# Mutating a minibinder against Stage 0 sporulation protein M

Target, Stage 0 sporulation protein M from Bacillaceae: MWKEFFSSIGIDSVKVDTILEKQTAAPGETVKGRILLEGGQADEPIEKIQVLLYLQYEEVQEYSDFSWHDKHIEEVNIELNRNIKSGEKETIPFSIKLPENSPKTNDKHKWYIRTKVFVDQAVDPEDEDQIIVQ

Starting minibinder: SPYLARLAFLRTFSPEELREMVEEANEEIDARARAAGGGGSKEMRTILRRRDRLRREFEETSADDKEARAKIILAMMASLQ

Structure prediction before any mutation:
């Protein structure tokens, strides 16, 4: 049913890839990386890029055995307000600090960095990487 | 743009219809994961985490905020490309 409604939807936007300098970090460490943007089939205005450091953790609830939560830890916003030309590649460095009291990665604590590119006329492109806090 | 036209069209649906569309998109993403053999690939795991997040965001978004809910549906549909 809804597949016919969306069968002709063109989702052509900037591609994003987040590259961390390393996949591990200690509590209190500044995590560094870069964001690779690649223009799509048309020139596309980009409002901003959001880099979010978040912790996914398991918590036992009173009436359920388990539930997973995402806790937003740190956020870096990079204002662009400019076009990326079709096929153009651009690299943007970023840094985001891991708090001193960060729990280490384990079966119940998983750390991620999510990059979201805010565009006006398409679904916002995203990329996500796990980082190991040890 | 086709995105903006789809967004505007989705805002004409009832809250119940939007919820049904989210569940249909969720079922389609599950079907794709099964067809890929459960996929231990990084790409499939990322798609499934994004789907889980979008479903939570949908439930957390007011039923009266149809634009926000429509954007979530379109984000889920993008995962099906």
């Amino acid at each position: 049913m809804w597949k016919e409604f969306f069968s002709s939807i063109g989702i052509d936007s900037v591609k994003v890839d987040t590259i961390l300098e390393k996949q591990t970090a200690a509590p209190g460490e500044t995590v560094k990386g870069r964001i690779l943007l690649e223009g799509g089939q048309a020139d596309e205005p980009i409002e901003k890029i959001q880099v979010l450091l978040y912790l996914q953790y398991e918590e036992v609830q009173e009436y359920s055995d388990f539930s997973w939560h995402d806790k937003h830890i740190e956020e870096v916003n990079i204002e662009l307000n400019r076009n990326i030309k079709s096929g153009e590649k651009e690299t943007i460095p970023f840094s985001i600090k891991l708090p001193e009291n960060s729990p280490k990665t384990n079966d119940k604590h998983k750390w991620y960095i999510r990059t979201k590119v805010f565009v006006d006329q398409a679904v916002d492109p995203e990329d996500e990487d796990q980082i190991i806090v040890q | 743009s086709p995105y903006l036209a789809r967004l505007a069209f989705l805002r004409t649906f009832s809250p119940e219809e939007l919820r049904e569309m989210v569940e249909e998109a969720n079922e389609e993403i599950d079907a794709r994961a099964r067809a890929a053999g459960g996929g231990g690939s990084k790409e499939m795991r990322t798609i499934l985490r994004r789907r889980d997040r979008l479903r939570r965001e949908f439930e957390e978004t007011s039923a009266d905020d149809k634009e926000a809910r429509a954007k979530i549906i379109l984000a889920m549909m993008a995962s099906l490309q």

All structures and binding outcomes here were computed from models rather than measured.

1. After R6F+R53W, the binder was predicted to bind more loosely than the starting design, which remained the working design. Phenylalanine at position 6 added contact with target F6 but lost arginine's hydrogen bond to the target F5 backbone. Tryptophan at 53 reached target L52 and H72 but gave up a salt bridge to target E126, and binder K42 lost its bridge to target D129. The added packing apparently did not repay the lost polar contacts.

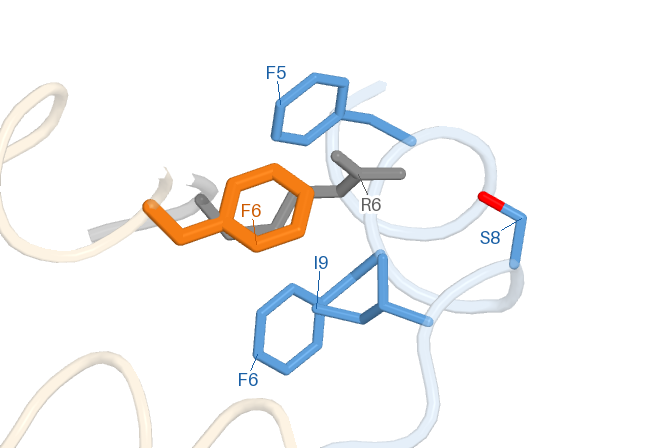
R6F near target F5, F6, S8 and I9, with the old side chain gray, the new one orange and target residues blue. Dashes in these pictures mark polar contacts in a single prediction; only those that persist from model to model count as bonds in the text.

2. The K42N variant, modelled with the target, seemed no different as a binder and was not kept. Lysine had formed a salt bridge with target D129, whereas the shorter, neutral asparagine found no steady partner. That bridge therefore appeared to contribute little.

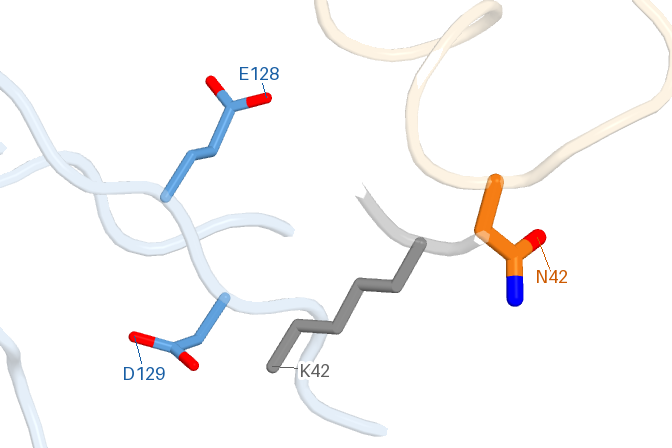
K42N beside target E128 and D129.

3. The Y3L+Q81M variant was expected to bind less tightly than the working design and was dropped. In the binder's first helix, Y3 had lain across target Q121, A122 and V123, but leucine reached only Q121. Methionine at the C-terminus traded target I11 for I9 and G10, and binder A78 lost touch with target V123. Thinner coverage of the loop around V123 was a plausible cause, though either mutation could have contributed.

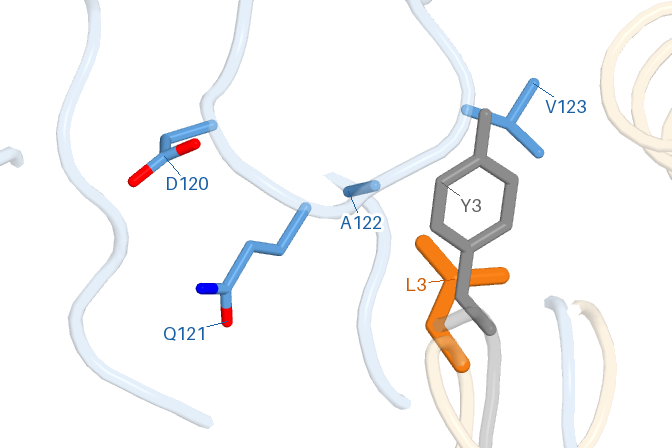
Y3L beside target D120, Q121, A122 and V123.

4. E24V+R49E was predicted to be highly unfavorable for binding and was discarded. Binder E24 had hydrogen-bonded to target W2, while binder R49 had rested on target Y112 and paired with target E128. The variant could not be placed reliably, so its contacts were unknown. Valine's side chain cannot hydrogen-bond, and glutamate at 49 may have repelled E128.

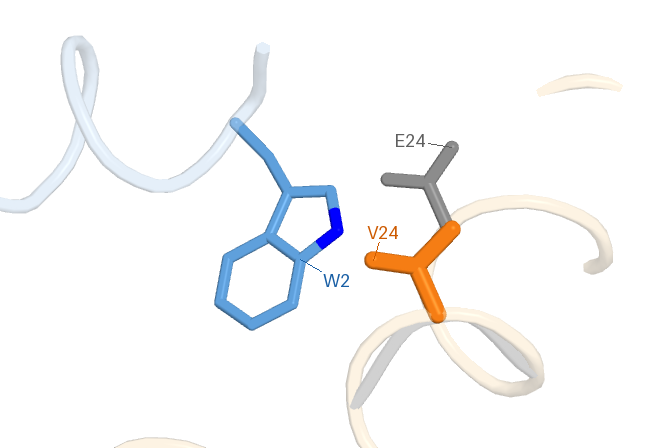
E24V near target W2, with the variant laid onto the earlier design's pose.

5. Computed against the working design, Q81N came out positive for binding and was adopted. Glutamine had simply leaned on target I11. Asparagine, one methylene shorter, kept that contact, added target S7 and S8, and hydrogen-bonded to the backbone of target F6 and I9. Its amide probably sat at a better distance from the end of the target helix, where backbone groups often lack partners. Binder M21 also reached target F6, and binder R49 gained a hydrogen bond to target Y112.

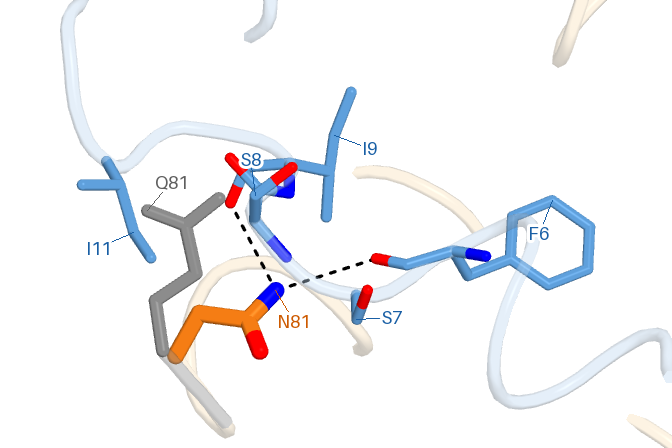
Q81N among target F6, S7, S8, I9 and I11.

6. Swapped into the working design, T46N boosted predicted binding and was carried forward. Threonine, in the binder's third helix, had only grazed target E128. Asparagine settled against that strand residue and hydrogen-bonded to its backbone. Its longer polar reach seemingly outweighed the loss of the hydrogen bond between binder R49 and target Y112.

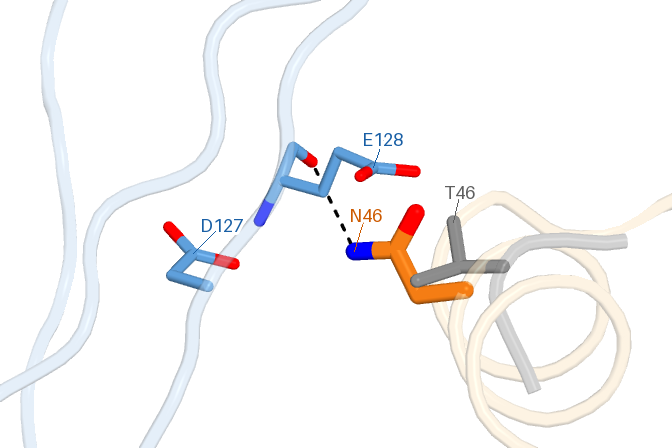
T46N beside target D127 and E128.

7. After R53Y, the modelled binder likely bound more loosely, so arginine stayed. Binder R53 sat near the like charges of target R114 and K116, but also formed a salt bridge with target E126. Tyrosine kept only the packing against R114. The bridge was apparently worth more than relief from repulsion, consistent with the earlier variant containing R53W.

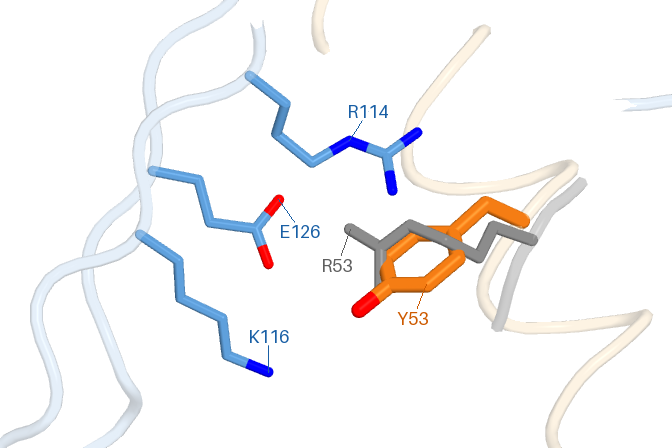
R53Y near target R114, K116 and E126.

8. The Y3L variant, modelled in complex, seemed a far weaker binder and was rejected. Leucine touched target Q121 and A122 but no longer V123. Binder R6 also lost its hydrogen bond to the target F5 backbone, and binder M21 parted from target F6. Made alone this time, the mutation suggested that tyrosine both covered the loop and helped seat the binder against the target helix.

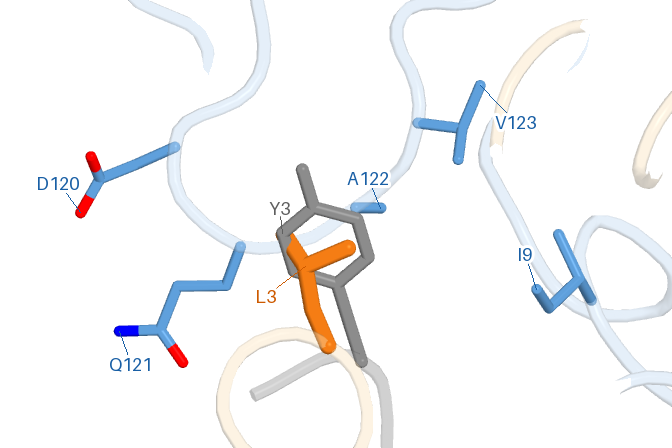
Y3L near target I9, D120, Q121, A122 and V123.

9. The R11M+R49H variant was predicted to bind more tightly and became the working design. Binder position 11 had no lasting target contact before or after. Histidine at 49 stayed against target Y112 and replaced the salt bridge to target E128 with hydrogen bonds to target Y54 and E128. Binder R45, a turn away, now reached Y112 and the E128 backbone, perhaps because histidine left it room. The contacts pointed to R49H, but an effect of R11M could not be excluded.

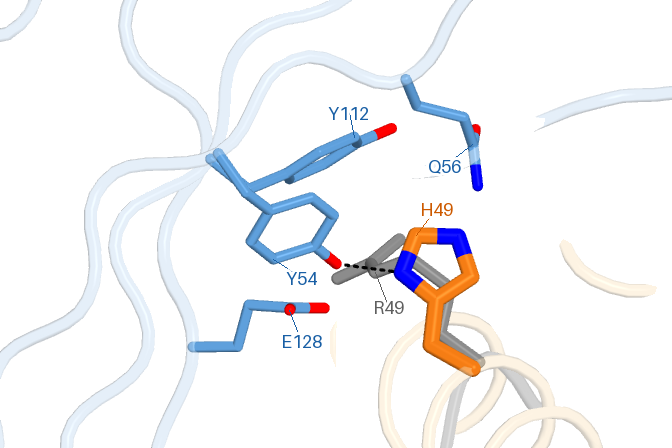
R49H among target Y54, Q56, Y112 and E128.

10. A78S was computed to be neutral for binding, and alanine was retained. In the binder's fourth helix, serine preserved alanine's contact with target V123 and also touched target I9. Its hydroxyl made no hydrogen bond to the target, so it probably acted as just another small side chain.

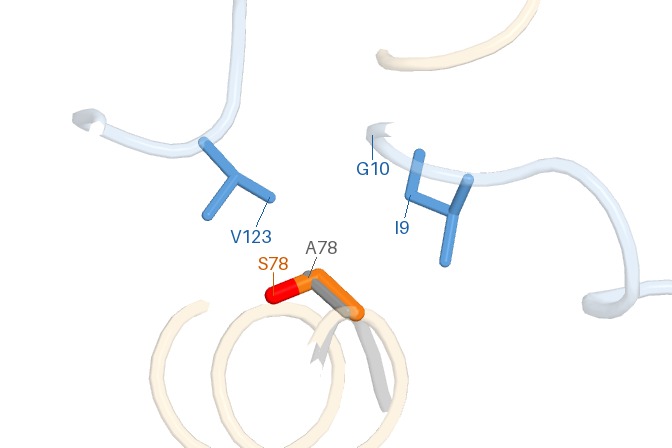
A78S beside target I9, G10 and V123.

11. Computed against the working design, Y3F+A78L came out strongly negative for binding and was set aside. Phenylalanine covered the same target loop residues as tyrosine, and leucine added target G10 to V123, so the local contacts did not explain the result. Farther off, binder R6, K42 and R45 lost interactions with target F5, D127 and Y112, respectively. Either the missing hydroxyl or the extra bulk at 78 may have disturbed the fit.

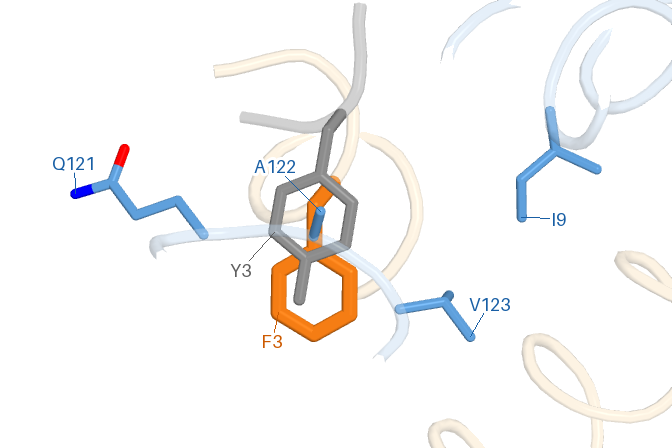
Y3F near target I9, Q121, A122 and V123.

12. Swapped into the working design, H49R+N81Q impaired predicted binding, so H49 and N81 stayed. Both mutations restored starting residues. Arginine regained its salt bridge to target E128, but histidine's hydrogen bonds vanished, as did binder R45's contacts with target Y112 and E128. Glutamine again touched only target I11. This supported the value of the hydrogen bonds at these sites without separating their contributions.

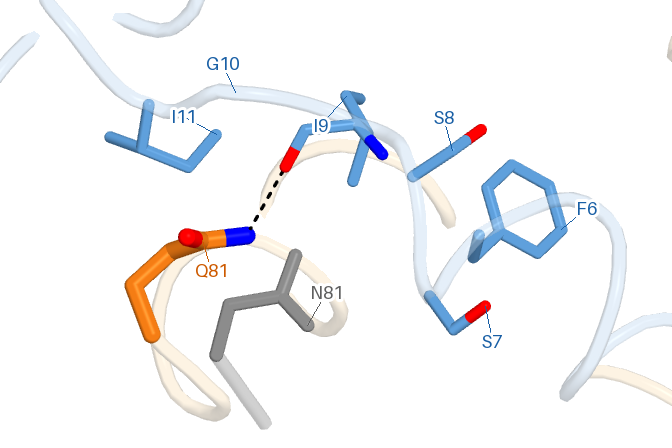
N81Q beside target residues F6 through I11.

13. After R6D+E28D, the binder was expected to bind tighter, and both mutations were kept. Aspartate at 6 gave up arginine's contacts with target F5 and I9, including the backbone hydrogen bond, and touched only target F6. Aspartate at 28 preserved the salt bridge to target K3. Meanwhile binder S1 gained a hydrogen bond to target Q121, and binder I73 and M77 met target W2 and K3, respectively. The mutated residues' own contacts did not explain the gain, though shorter side chains may have let the binder settle differently.

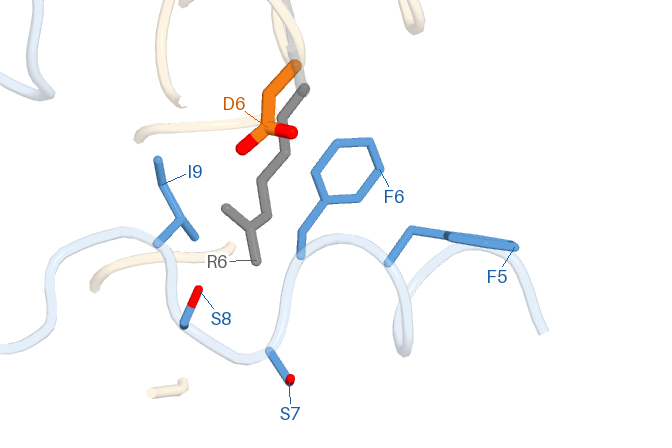
R6D beside target F5, F6, S7, S8 and I9.

14. The Y3D+E24M variant, modelled with the target, seemed a much weaker binder and was not adopted. Aspartate hydrogen-bonded to the backbone of target A122 and V123 but lost tyrosine's packing against V123. Methionine touched target W2 and F6 without glutamate's hydrogen bond to W2. The binder shifted, and its S1 lost the bond to target Q121. New backbone hydrogen bonds were evidently no guarantee of improvement.

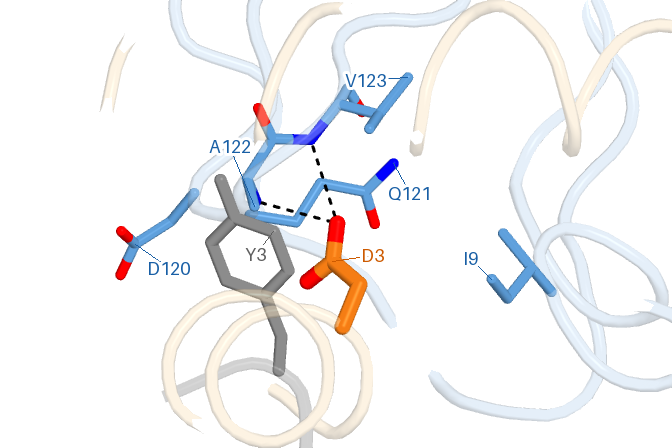
Y3D near target I9, D120, Q121, A122 and V123.

15. The R50L+L74I variant was predicted to bind less tightly, leaving the working design unchanged. Binder R50 had paired with target E126 and hydrogen-bonded to the target D124 backbone, whereas leucine merely brushed E126. Isoleucine at 74 kept target F6 but lost I9, and binder N81 lost its bond to the target F6 backbone. Both the missing charge and the altered branching could have mattered.

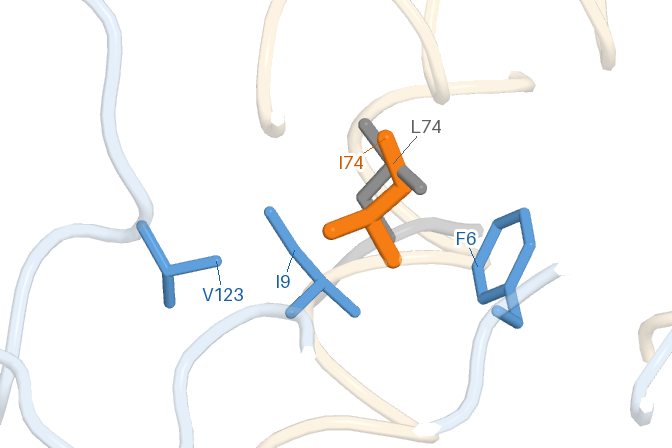
L74I among target F6, I9 and V123.

16. Y3I+E24Y was computed to be very unfavorable for binding and was discarded. Isoleucine still touched target Q121, A122 and V123. Tyrosine at 24 spread over target W2, K3 and F6 but lacked the hydrogen bond to W2. The pose shifted, separating binder S1 and L4 from target Q121 and binder D6 from target F6. Fresh hydrophobic contacts along the target helix apparently did not compensate.

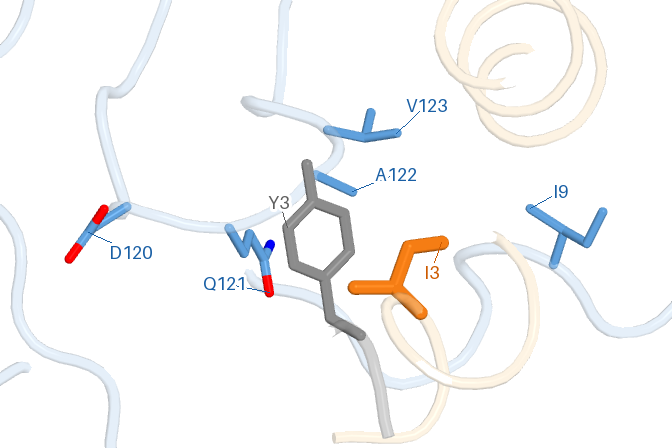
Y3I near target I9, D120, Q121, A122 and V123.

The best design was variant 13, which carried R6D+R11M+E28D+T46N+R49H+Q81N. It was predicted to bind far better than the start, with a confidently modelled interface.

Final sequence: SPYLADLAFLMTFSPEELREMVEEANEDIDARARAAGGGGSKEMRNILHRRDRLRREFEETSADDKEARAKIILAMMASLN

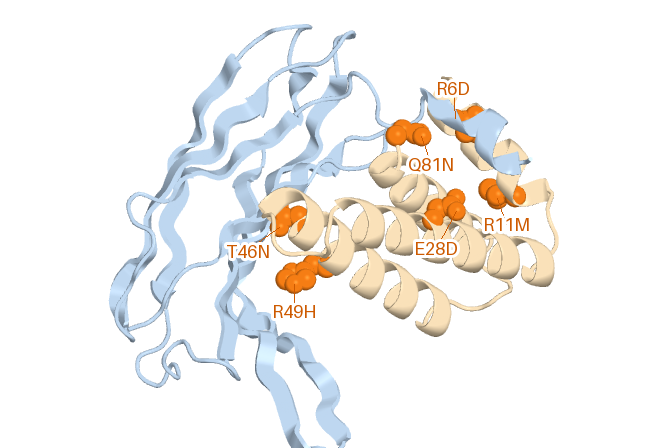
The whole final complex, with the target pale blue, the binder pale orange and side chains that differ from the start as orange spheres.

Against the target's N-terminal region, the predictions favored hydrophobic packing edged with polar contacts. Binder F9, L10, M21, I73, L74 and M77 together covered target W2, F6 and I9, while binder E24 hydrogen-bonded to W2. Asparagine at binder position 81 engaged the target backbone, and aspartates at 6 and 28 were favored as a pair. At the target's Q121–V123 loop, the preference was for tyrosine at binder position 3 and a small residue, alanine or serine, at 78.

Along the target's acidic strand, the predictions favored hydrogen bonds from binder R45, N46 and H49 to target E128, and arginines at 50 and 53 facing target E126. Binder K42 appeared dispensable in the starting design.

The clearest things to avoid were leucine at binder position 3 and an aromatic replacement for R53. Every variant that replaced binder Y3 or E24 also had weaker predicted binding, as did those containing R49E, R50L, L74I or A78L, although among these only Y3L was tested alone.